Nanobody design against a DUF1573 domain protein from Bacteroidota

The nanobody covered a patch of the target, a DUF1573 domain-containing protein from Bacteroidota, where proline-rich loops met short stretches of strand. Prolines and an isoleucine gave the loops a nonpolar character, while the strands offered mostly small polar side chains.

Target sequence: MTPNSPISTGEGDAPVTPVGPTTNMTFDEMTFDFGTVNDGEKVRHAYKFKNTGNEPLIISNATGSCGCTVPQWPQDPIAPGATGEIMVEFDSKNKPGRQTKTVTITANTNPVTTRLTITGEVAGGAAVQ

Starting nanobody: QVQLVESGGGVVQAGGSLRLSCAASGSDVYIYRMAWYRQAPGNVRRLVAAIIVFDGRPNYEDSVRGRFTISRDNAENTVSLQMNSLKPEDTAIYYCNVRYLDLSTGKAKESWGQGTQVTVSS

Predicted starting complex, target first:
Amino acid sequence: MTPNSPISTGEGDAPVTPVGPTTNMTFDEMTFDFGTVNDGEKVRHAYKFKNTGNEPLIISNATGSCGCTVPQWPQDPIAPGATGEIMVEFDSKNKPGRQTKTVTITANTNPVTTRLTITGEVAGGAAVQ
Amino acid sequence: QVQLVESGGGVVQAGGSLRLSCAASGSDVYIYRMAWYRQAPGNVRRLVAAIIVFDGRPNYEDSVRGRFTISRDNAENTVSLQMNSLKPEDTAIYYCNVRYLDLSTGKAKESWGQGTQVTVSS
């Protein structure tokens, strides 16, 4: 979708220019390798970050690259110097082999998007038990 | 510390439309979320729609998705709710809500409007 004029709905992939002040969100690690898990296991990982800028950090959205990858993020502003985390759950059910999934975070940062990666091997096949 | 002025409520027939408006003002505040809630008689107040200020990203209750549109005017710090295809079950008092940081204390706070009645007749 390619809108011809800016709108404030936030419903598409349209570029976003943040309104108001921006800050910086610095992650300890942006890629988590879960190693090897069995088909059907759920993988949970917390991506820890710090607001390293001088303005409040607002996270408006976080979206997994598939329905199998579900993020949770803080709803309140994160003060300058304060920390937070993005909790990501990956459901490996029916996904054997090498898996690489992303979470795209939208925040009042420059650029407005930040991508996290969860990756690893899902062992096995159809175990009928 | 944030003052809210709501307008746009009223009585309308089913299938009709209304547009609610809410203007926010205050000093030493950073408004980061603006929202509409509603409360039908005998029920708790529930979120209808919210919008994040810095990117305009909306969120809707399932029952209004596709019928209601929340929008914000950045220049005037005003949030609106366009309500189309109204149904009798949309009858409620609608409340404007803002979430903000008090810049003097660094604390997150909320303000509520006084509410505006929307009545949808069958």

All structures and binding outcomes here came from computational prediction, and none was measured experimentally. Residues are numbered sequentially along each chain, not by an antibody scheme.

At the start, the binder's CDR1 residues Y30 and Y32 lay against target I58 and nearby prolines. In CDR2, F54 sat among target P18, I58, S60, T106, A107 and N108, its backbone hydrogen-bonded to that of target V19, while binder I52, D55 and R57 gathered around target S60. From CDR3, L101 rested on target P56 and P77. This design was the first lead.

1. The first variant combined V29A, R57T and K107R, and predicted affinity fell. Binder positions 29 in CDR1 and 107 in CDR3 had no stable contact with the target before or after. R57 had leaned on target S60 and N61, whereas the shorter threonine only grazed S60. Lost reach was a plausible cause, though this variant could not separate the three swaps.

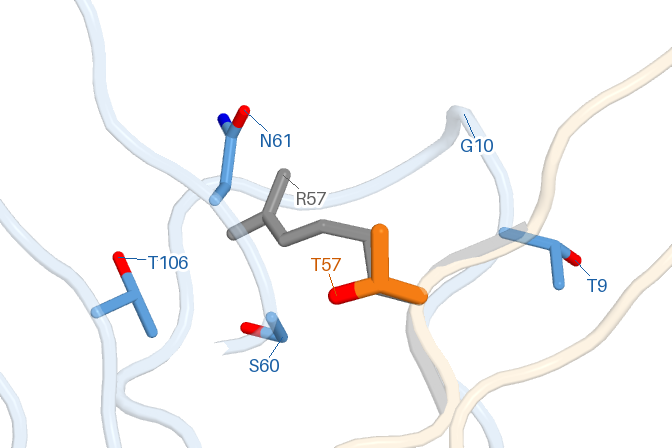
R57T near target S60, N61 and T106, with the old side chain in gray, the new one in orange and target residues in blue. In every panel, a dashed line is a polar contact in that particular model; some don't hold up in repeat predictions, and the text doesn't count them.

2. F54W, in CDR2, was predicted to be neutral. The larger indole kept the phenylalanine's contacts, reached target V16 and V112, and added a hydrogen bond to the backbone of target I58. Nearby, binder D55 settled against target V16 and S60, R57 left S60 and N61 for V16, and framework N74 lost target V19. The site apparently had room for a bigger ring, but the rearrangement brought no net gain, and F54 stayed.

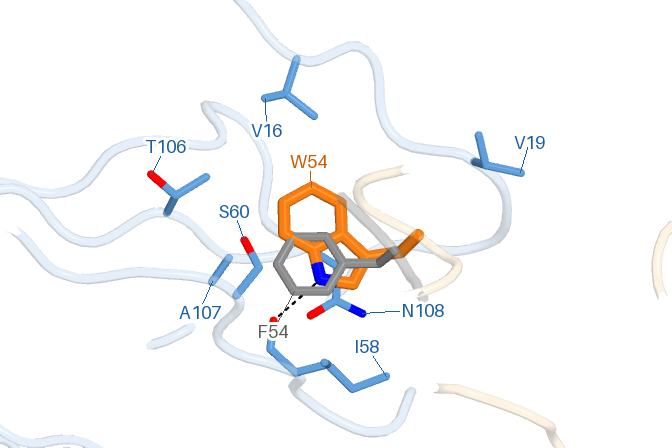
F54W among target V16, V19, I58, S60 and T106 to N108.

3. With F54Y, predicted affinity fell sharply. The complex could no longer be modelled reliably, so there were no new contacts to inspect. Since tryptophan had fitted, bulk alone seemed an unlikely cause. More probably, the hydroxyl at the ring tip was costly to bury near target I58 and A107 without a suitable partner.

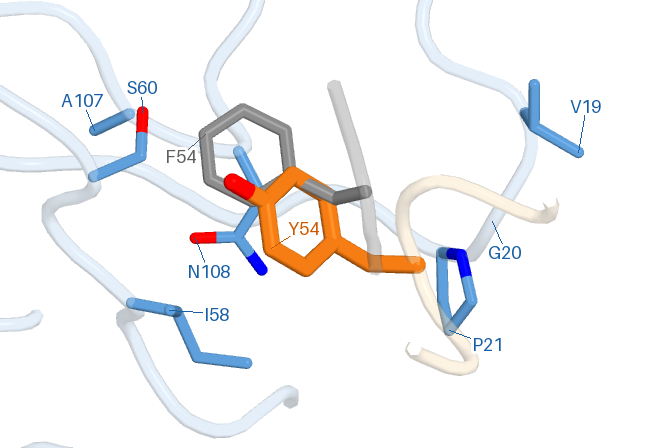
F54Y with target V19, P21, I58, S60, A107 and N108.

4. Y32L, F54E and R57Q together were predicted to be strongly deleterious, leaving no dependable binding mode. The swaps removed the CDR1 ring from target I58 and P77, put a carboxylate in place of the central phenyl ring, and shortened the side chain beside target S60 and N61. Burying a charge at position 54 looked especially unfavorable, but any of them could have contributed.

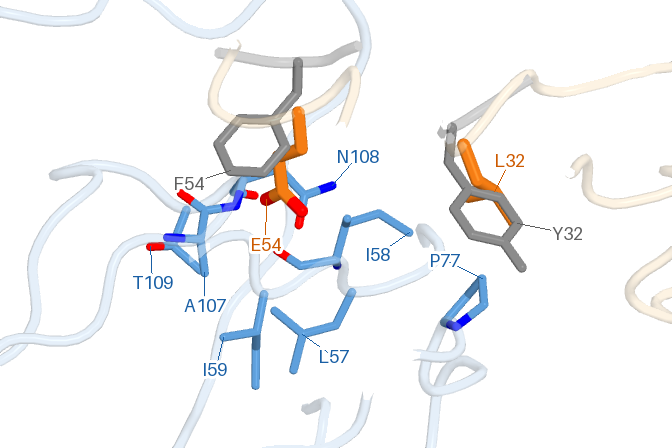
F54E and Y32L laid onto the earlier pose, near target I58, P77, A107 and N108.

5. F54L, R57Q and L101I also produced a large drop in predicted affinity, and the binder's placement became uncertain. Leucine kept position 54 nonpolar but lacked the flat face that had met target I58 and T106 to N108. Glutamine removed the charge at 57, and isoleucine moved the branch point of the side chain over target P56 and P77. Their separate costs remained unknown.

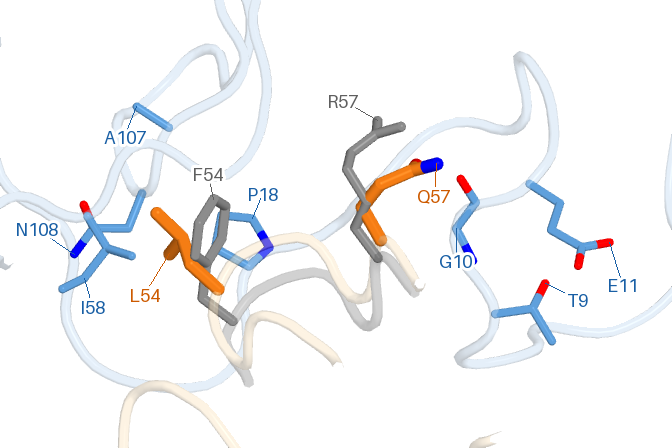
F54L and R57Q superimposed on the earlier pose, with target T9 to E11, P18, I58, A107 and N108.

6. R57G alone was predicted to be highly deleterious. No trustworthy pose remained once the side chain lying along target S60 and N61 was gone. Glycine may also have loosened the CDR2 loop that presented F54 and D55, adding a conformational cost to the lost contact.

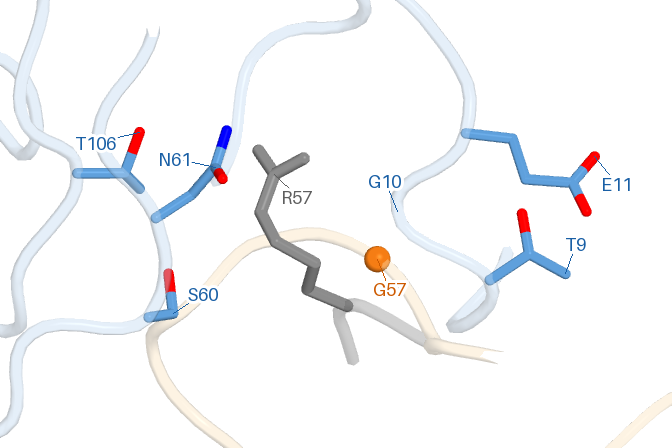
R57G laid onto the earlier pose, beside target S60, N61 and T106.

7. Y30F, in CDR1, raised predicted affinity and became the current lead. The ring touched target P21, P56 and I58 just as before, which suggested that this nonpolar patch preferred it without the hydroxyl. The pose also shifted: binder D55 came to rest against target S60, R57 traded S60 and N61 for V16, and N74 left V19. The gain could therefore have been partly indirect.

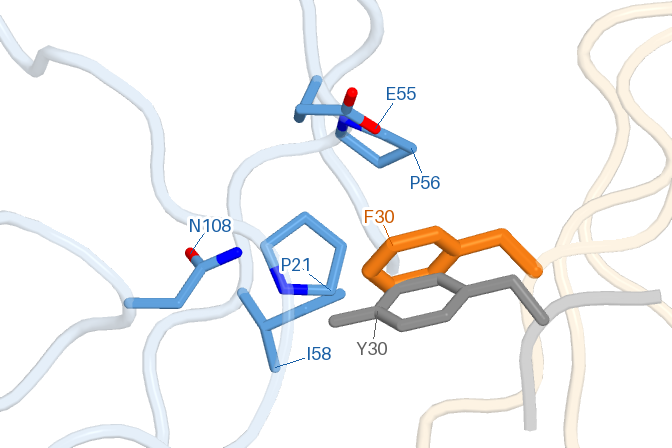
Y30F against target P21, E55, P56, I58 and N108.

8. The reversion F30Y, joined by F54Y and D55G, sent predicted affinity far below that of the current lead. No convincing complex emerged. Tyrosine had already fared worse than phenylalanine at both 30 and 54, and glycine removed the carboxylate that hydrogen-bonded to target S60. F54Y might have sufficed for the loss, so this said little about D55 itself.

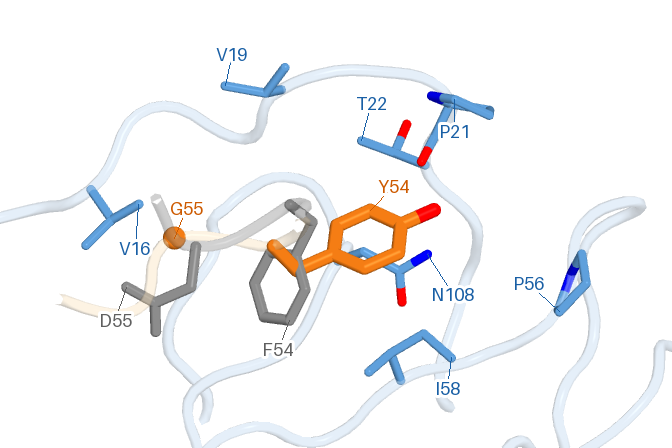
F54Y and D55G placed on the earlier pose, near target V16, V19, P21, I58 and N108.

9. P58T, R99K and L103R were predicted to be beneficial as a set, and all were carried forward with F30. In CDR3, L103 had only brushed target P56, whereas arginine formed a salt bridge with target E55. Positions 58 in CDR2 and 99 in CDR3 made no lasting contact in either form. The binder shifted again, with R57 returning from target V16 to S60 and N61, and D55 keeping its hydrogen bond to S60 but losing its packing there. The new charge pair was the most visible explanation, although it was never tested alone.

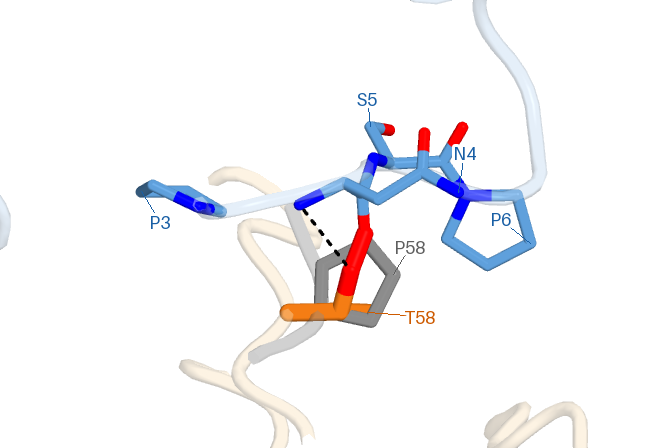
P58T near target P3, N4, S5 and P6, with the old binder laid onto the new pose.

10. When D55S, N59E and L101K were introduced, predicted affinity dropped steeply, and the nanobody had no well-defined position on the target. Serine may have been too short to keep the hydrogen bond to target S60, and lysine brought a charge to the nonpolar rings of target P56 and P77. N59, in CDR2, had held no stable contact to lose. The loss could not be assigned to one swap.

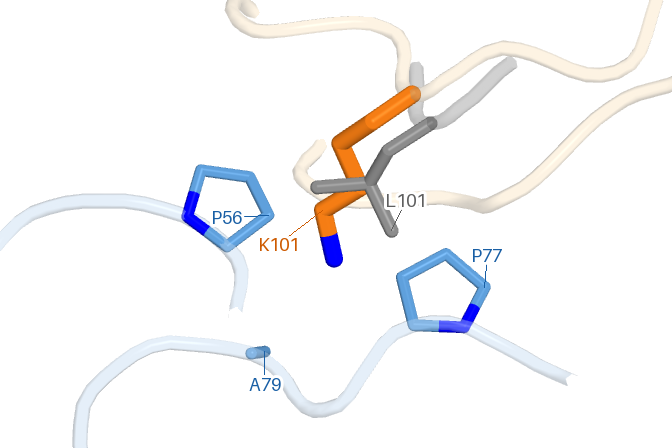
L101K overlaid on the earlier pose, beside target P56, P77 and A79.

11. N59F was predicted to be deleterious. The asparagine had not engaged the target steadily, and the phenyl ring merely skimmed target S60. The contacts did not explain the loss, though a large nonpolar group with little to cover may have been a liability.

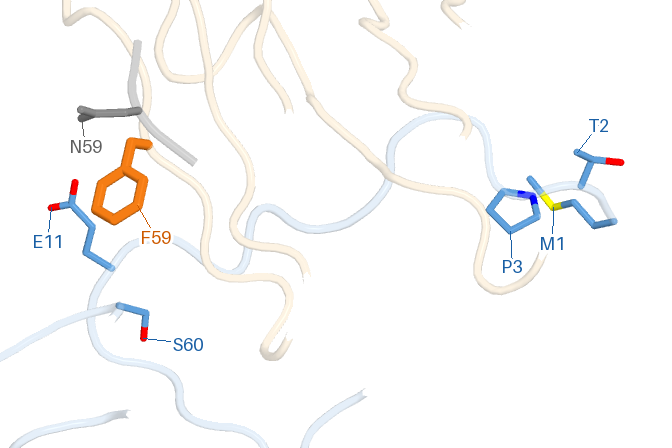
N59F with target M1, T2, P3, E11 and S60.

12. R57T, now made alone, lowered predicted affinity. As in the first variant, threonine lost target N61 and kept only a glancing touch on S60. Together with the glycine result, this suggested a need for a long side chain here. The exact partner seemed less important, since arginine had moved to target V16 in variants 2 and 7 without a net penalty.

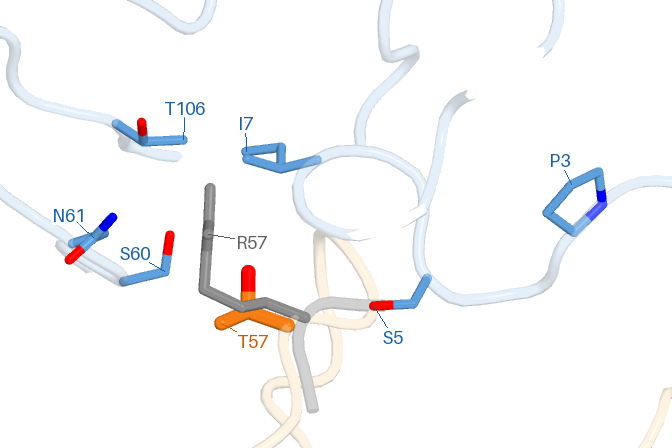
R57T near target I7, S60, N61 and T106.

13. F54S caused a large fall in predicted affinity, with no reliable pose to examine. Serine could in principle still make the backbone hydrogen bond to target V19, but it could not fill the space among target I58, S60 and T106 to N108. The ring itself therefore appeared to anchor CDR2.

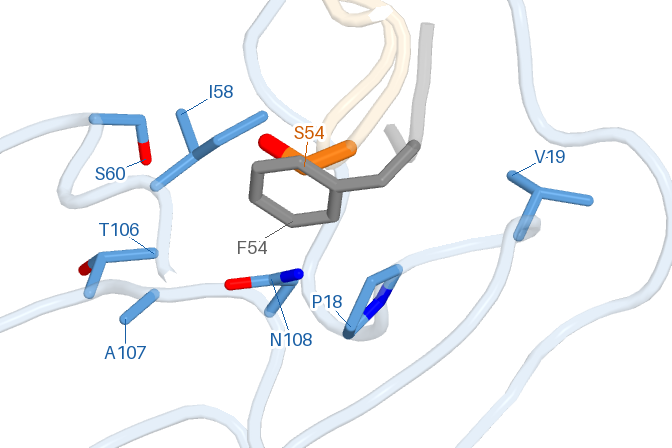
F54S among target P18, V19, I58, S60 and T106 to N108.

14. The combination of Y32W, V53T and R103H was predicted to be severely deleterious, and the binding geometry was left unresolved. Tryptophan may have crowded target I58 and P77, while threonine added polarity to a CDR2 position that had lightly touched target V19. Histidine, shorter than arginine and mostly uncharged, was unlikely to preserve the salt bridge to target E55. None of these effects was isolated.

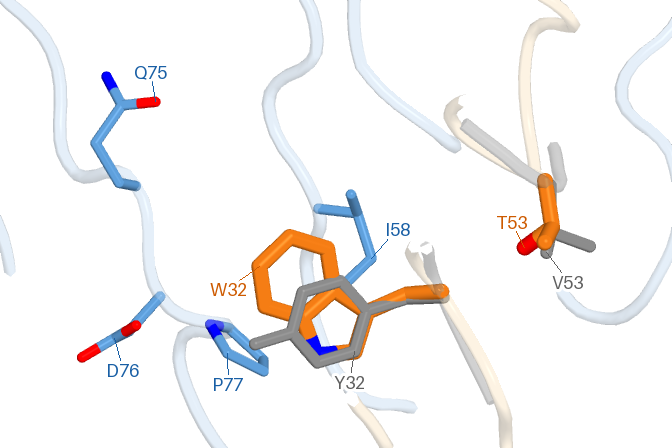
Y32W and V53T laid onto the earlier pose, with target I58, Q75, D76 and P77.

15. With L101M, in CDR3, predicted affinity rose, and the swap was kept. Methionine retained the contacts with target P56 and P77 and extended to A79 as the pose adjusted. Its longer, unbranched side chain probably followed this nonpolar surface better than leucine had.

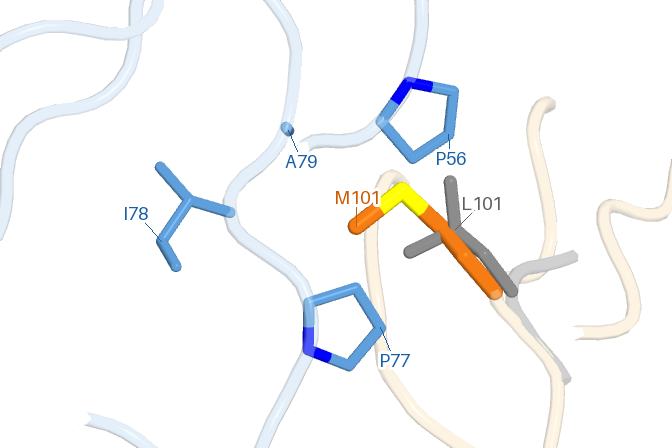
L101M against target P56, P77, I78 and A79.

Variant 15 was the best design overall, carrying Y30F, P58T, R99K, L101M and L103R. Its predicted affinity was far above that of the start, and its interface was modelled with confidence. In that complex, binder R57 also reached target I7, and binder A108 lay against target D76 and P77.

Final nanobody: QVQLVESGGGVVQAGGSLRLSCAASGSDVFIYRMAWYRQAPGNVRRLVAAIIVFDGRTNYEDSVRGRFTISRDNAENTVSLQMNSLKPEDTAIYYCNVKYMDRSTGKAKESWGQGTQVTVSS

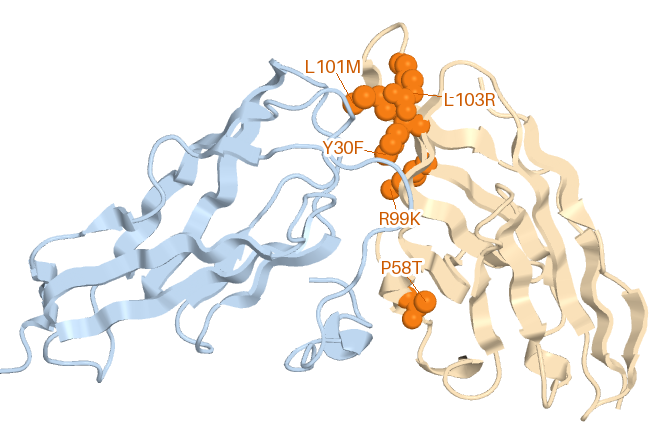
The whole final complex, with the target in pale blue, the binder in pale orange and side chains that differ from the start as orange spheres.

For this target, the predictions favored nonpolar cover over I58 and the surrounding prolines, with polar contacts alongside. Binder position 54 called for phenylalanine or tryptophan, position 30 preferred phenylalanine to tyrosine, and position 101 did best with a flexible methionine across target P56, P77 and A79. Around target S60, the long arginine at 57 was favored, and an arginine at 103 paired with target E55 belonged to a beneficial set of swaps. Binder Y32, I52 and D55 remained in the interface, though none was tested singly. The predictions argued most clearly against tyrosine or serine at 54, threonine or glycine at 57, and phenylalanine at 59. They also cautioned, from combined swaps only, against placing a charge on the nonpolar contacts at 54 and 101.